User: The target is a LytTR family transcriptional regulator from Hymenobacter.

Target sequence: MESILLIAEKAALLPAFKESIQKVFPCGVITDQPGLTGFAVQIKGANRLYVDYYGTSLSVILGWTEDELALIAHHFPAGFHLYNIHYRSLETIKKVIIEVAASQKILIDNDFGTFLTANSFVSMLMRNPHWDWRNDNPRV

Starting nanobody binder, numbered sequentially: DVQLVESGGGLVQPGGSLRLSCAASESSFRLRTMAWYRQGPGEQRELVAVISHAGVTNYADSVKGRFTISRDNAKNMVYLLMSNLRPEDTAVYYCNRRLSGPWGQGTQVTVSS

Reply: All structures and binding changes here are computed predictions, not measurements.

User: Would V50T make the complex more or less stable?

Reply: Less stable, by prediction. The binder's V50, in CDR2, rests against target I61, and with threonine no reliable complex emerges. A hydroxyl probably suits this hydrophobic contact poorly.

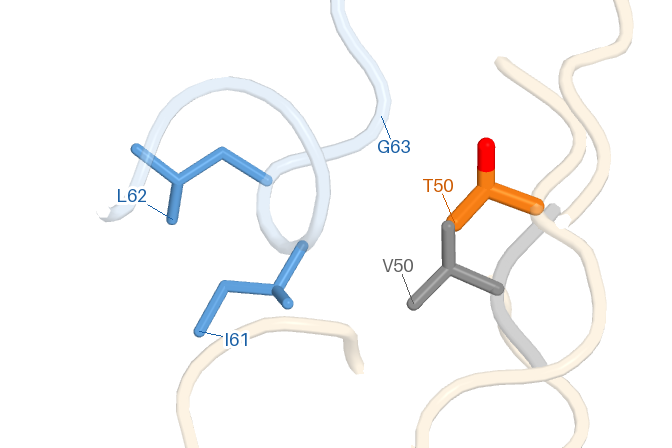
V50T near target I61, L62 and G63, with the old side chain gray, the new one orange and target residues blue. In every panel, a dashed line is a polar contact in that particular model; the text follows the consensus of the predictions, so the two can differ.

User: Does G101I give the target a stronger partner than the parent?

Reply: Yes, a stronger predicted partner, and it becomes the parent. Glycine at this CDR3 position had no lasting contact. Isoleucine lies against target M1 and H86 and forms a backbone hydrogen bond with M1, while binder L99 gains contacts with target Y54 and H86. The added bulk may help seat the loop.

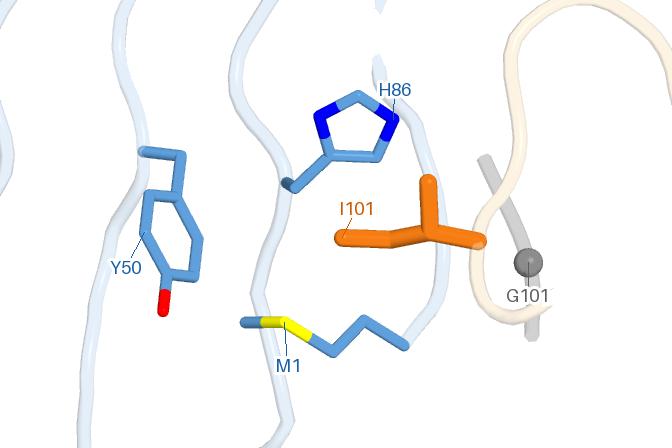
G101I beside target M1, Y50 and H86, with the old binder laid onto the new pose.

User: Does S28R/H53N reduce binding?

Reply: Yes, predicted binding falls. In CDR1, R28 keeps serine's hydrogen bond to the target's R134 backbone and adds contact with F112. In CDR2, however, N53 only grazes target G113, where histidine sat snugly, and binder S52 loses its packing against target G63. That loosening may outweigh the gain.

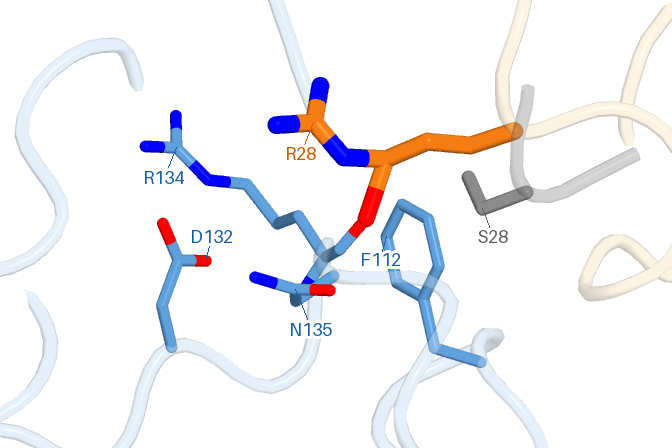
S28R with target F112, R134 and N135.

User: Rate S52E: helps, hurts, or neutral?

Reply: It hurts badly in the prediction, leaving no dependable binding arrangement. The binder's small S52 sits against target G63, where a longer, charged side chain probably cannot fit.

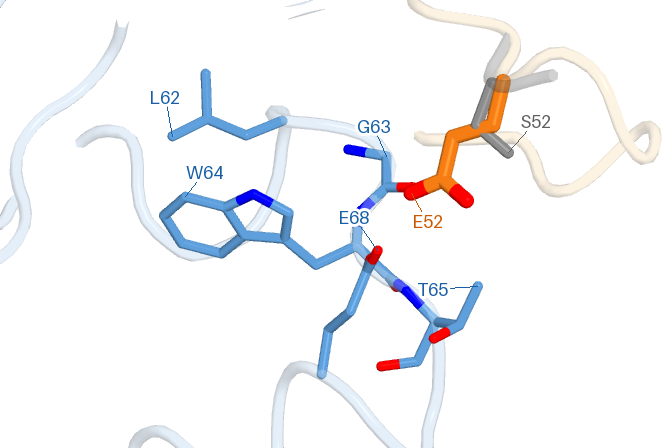
S52E laid onto the earlier pose, near target G63, W64 and E68.

User: For H53P/R98P/I101E, which way does binding move?

Reply: Sharply downward, with no credible complex predicted. The binder's R98 had formed salt bridges with target D109 and D111 and a hydrogen bond to the L62 backbone, none of which proline's side chain can supply. Its contacts from H53 to target G113 and from I101 to M1 and H86 are also at stake, so the blame cannot be divided.

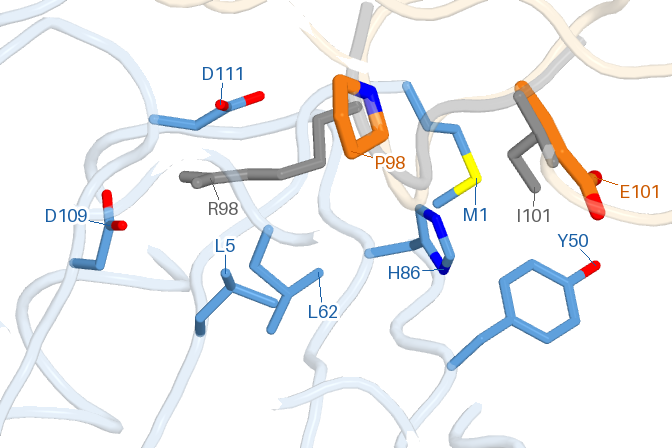
R98P and I101E laid onto the earlier pose, near target M1, H86, D109 and D111.

User: Is S28R/R30S/S100G favourable or unfavourable?

Reply: Strongly favourable by prediction, making this the new parent. The binder's R28 meets target F112 and hydrogen-bonds to the N135 and D136 backbones, where serine reached R134. Position 30 has no stable contact either way. G100 touches little, but may let CDR3 settle, since neighbouring L99 gains target S3 and N84. The return of S28R hints that H53N caused the earlier loss, though neither variant isolates a mutation.

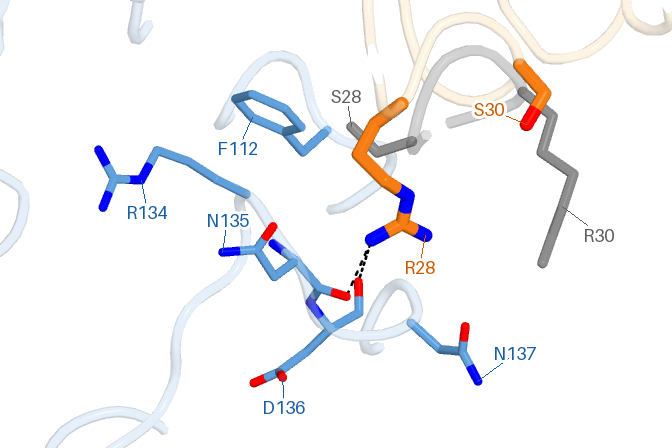
S28R and R30S near target F112, N135 and D136.

User: With R28H/L99H/I101L, is the complex more or less stable?

Reply: Far less stable, with no trustworthy placement predicted. Three engaged binder residues change together: R28 at target F112, L99 at L5 and Y54, and I101 at M1, Y50 and H86. Polar histidine may be a poor substitute at leucine's hydrophobic patch.

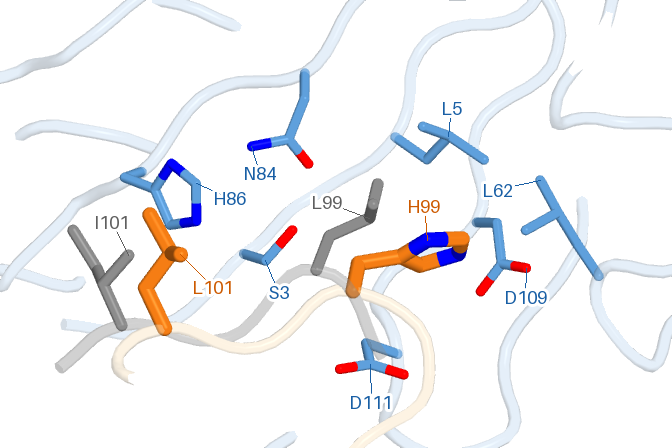
L99H and I101L near target L5, N84 and H86.

User: Does N58S/R98Q/L99M make a stronger partner?

Reply: No, a much weaker one is expected, and its position on the target is uncertain. The binder's N58 had bonded to the target's G63 backbone, and L99 lay against L5 and Y54. Neutral glutamine cannot make R98's salt bridges, a plausible but unisolated cause.

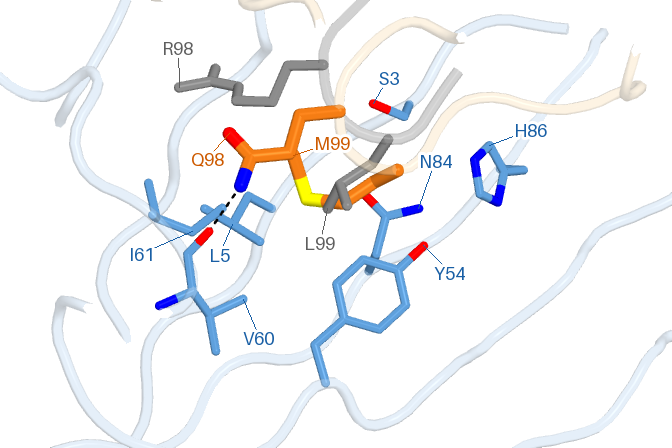
L99M and R98Q near target L5, Y54 and H86.

User: Does R28K/L99Y/I101V reduce binding?

Reply: Yes, predicted binding drops steeply. The binder's K28 gains a hydrogen bond to target N137 but gives up F112 and D136. Y99 reaches target L62 and L82 but loses S3 and N84, and the shorter V101 loses Y50. The new contacts apparently fail to replace the old.

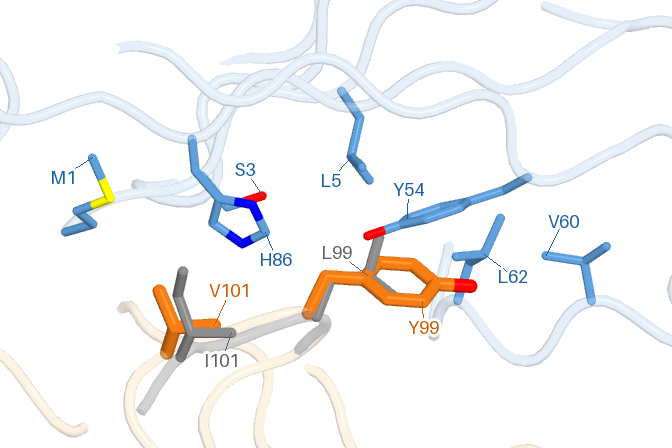
L99Y and I101V near target M1, L5, Y54 and L62.

User: How does A54K rate?

Reply: Neutral in the prediction, so the parent stays. Either side chain at this CDR2 position merely brushes target T65. Hydrogen bonds from binder S52 and L99 to target G63 and S3 disappear without evident cost.

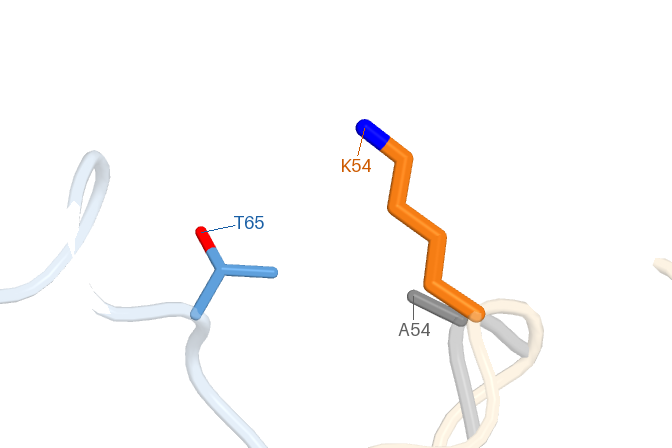
A54K beside target T65.

User: In which direction does I101H move binding?

Reply: Downward, as modelled. The binder's isoleucine touched target M1, Y50 and H86, whereas histidine keeps only H86. A branched hydrophobic side chain seems to fill this site better than a polar ring.

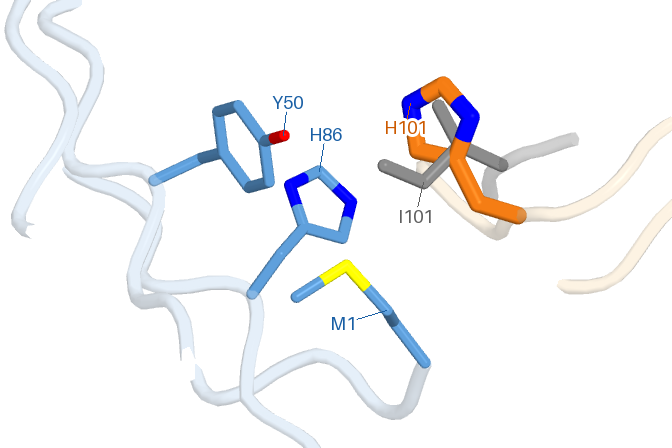
I101H with target M1, Y50 and H86.

User: Is R28N favourable or unfavourable for binding?

Reply: Unfavourable, by prediction. Asparagine bonds to the target's R134 backbone, as serine did, but loses arginine's contacts with F112, N135 and D136. Binder L31 and R32 each lose a contact too. This single mutation suggests that arginine's reach matters.

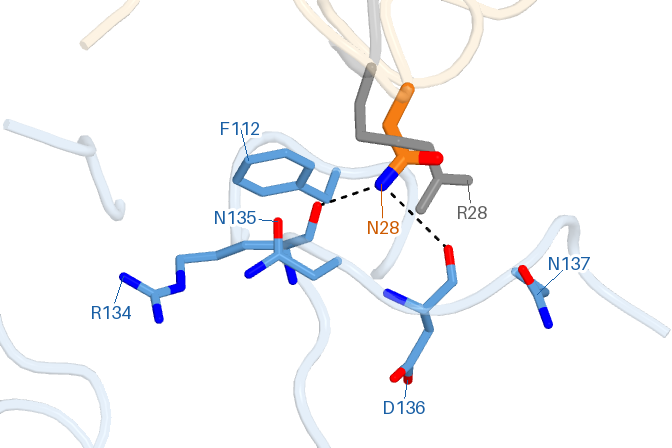
R28N near target F112, R134, N135 and D136.

User: Would V56L/R98V leave the complex more or less stable?

Reply: Much less stable, with no convincing complex predicted. Valine at binder position 98 has neither the length nor the charge to pair with target D109 and D111. Leucine might also disturb V56's fit against target G63 and T65.

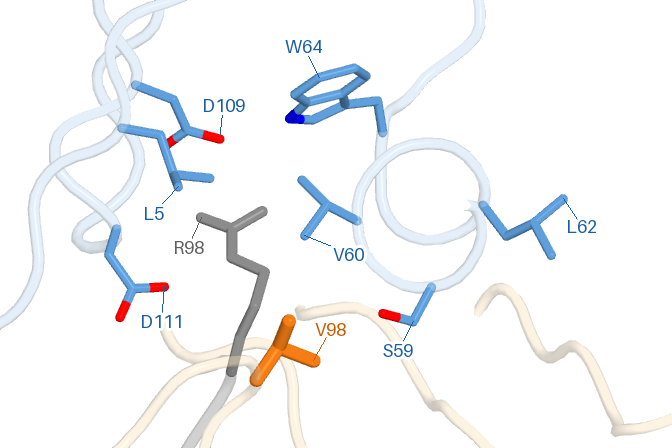
R98V near target L62, D109 and D111.

User: Does E26I/T57K give the target a stronger partner?

Reply: Yes, predicted binding improves, and this becomes the parent. Neither new residue holds a contact, but the binder's E26 had been close to target E2, so removing it may relieve charge repulsion. Binder R28 also gains a hydrogen bond to the target's W133 backbone. What T57K contributes is unclear.

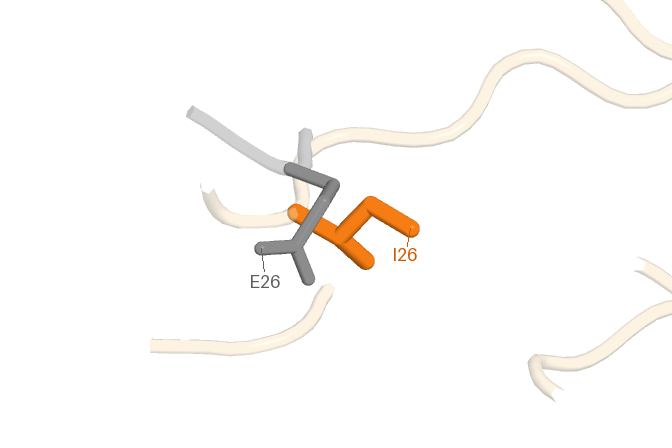
E26I, with no target residue close enough to draw.

User: Does S27V/H53L reduce binding?

Reply: No, it increases predicted binding and is carried forward. The binder's V27 nestles against target F112 and R134, which serine only skimmed, and L31 regains target P138, although R28 sheds some contacts. Position 53 just grazes target G113 before and after, so valine's nonpolar surface is the likelier explanation.

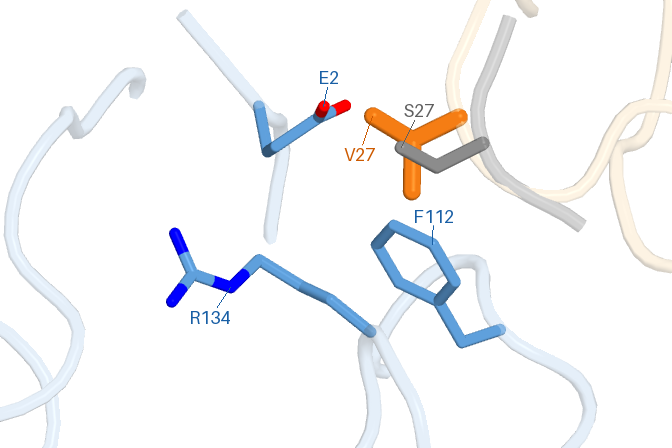
S27V with target E2, F112 and R134.

User: Does R28Q/G100S help, hurt, or do neither?

Reply: It hurts, according to the prediction. The binder's Q28 still bonds to the target's backbone, from R134 to D136, but loses F112. S100, like glycine, makes only glancing contact, yet neighbouring L99 loses target S3 and L5. Either change could be responsible.

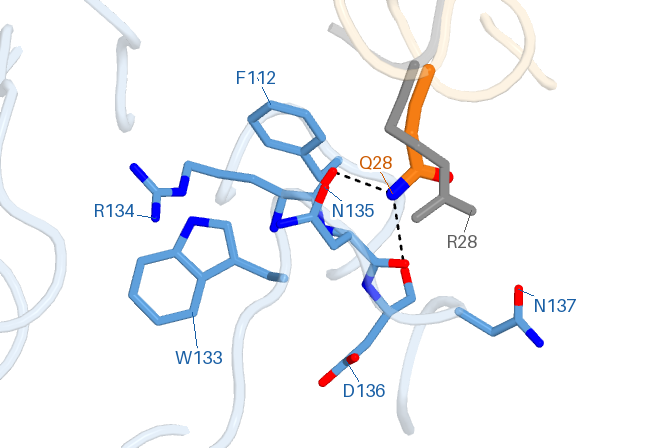
R28Q near target F112, R134, N135 and D136.

User: Which way does binding go with L31Y/R98K?

Reply: Far downward in the prediction. The binder's Y31 trades contact with target F112 for a hydrogen bond to N137. K98 keeps the salt bridge to target D109, but loses the one to D111 and its hold on L62. Positive charge alone may be insufficient, as arginine's broad tip can engage several partners at once.

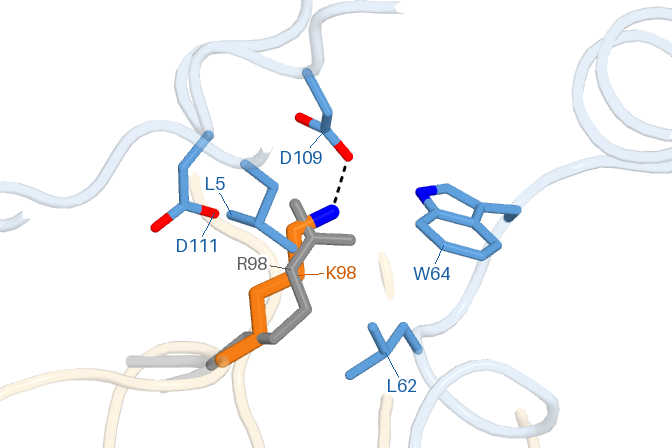
R98K with target L62, D109 and D111.

User: Which design comes out best, and what does this target want?

Reply: The best is the parent made by S27V/H53L, which also carries E26I, S28R, R30S, T57K, S100G and G101I. Its interface is modelled with confidence, and its predicted binding is far better than the starting design's.

Final sequence: DVQLVESGGGLVQPGGSLRLSCAASIVRFSLRTMAWYRQGPGEQRELVAVISLAGVKNYADSVKGRFTISRDNAKNMVYLLMSNLRPEDTAVYYCNRRLGIPWGQGTQVTVSS

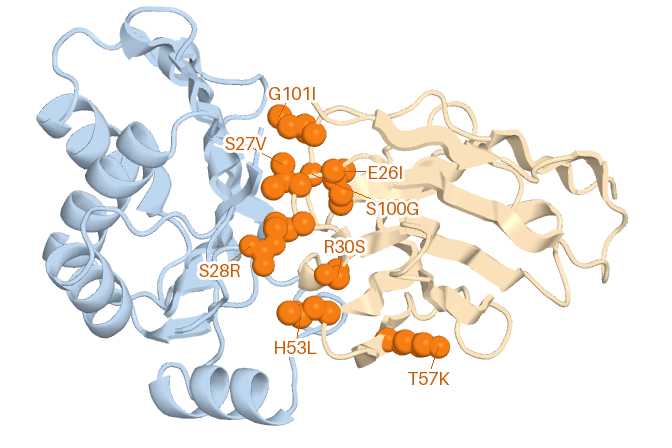
The final complex, target pale blue and binder pale orange, with side chains that differ from the start as orange spheres.

In the binder's CDR3, the predictions favor R98 for target D109, D111 and L62, L99 for L5 and Y54, and I101 for M1, Y50 and H86. Every variant replacing R98 or L99 fares far worse, though always with other mutations present. Glycine at 100 accompanies a gain, and R97 pairs with target E2.

In CDR1, they favor covering target F112 with nonpolar V27 and L31 and the long side chain of R28, which also bonds to the N135 and D136 backbones. The binder's R32 pairs with target E2 and D111.

Along the target's loop from I61 to T65, they favor hydrophobic V50 and small S52, supported by the binder's L47, V56 and N58, while position 54 tolerates lysine. They argue against polar side chains at binder positions 50 and 101, a bulky charged one at 52, a short one at 28, and probably an acid near target E2.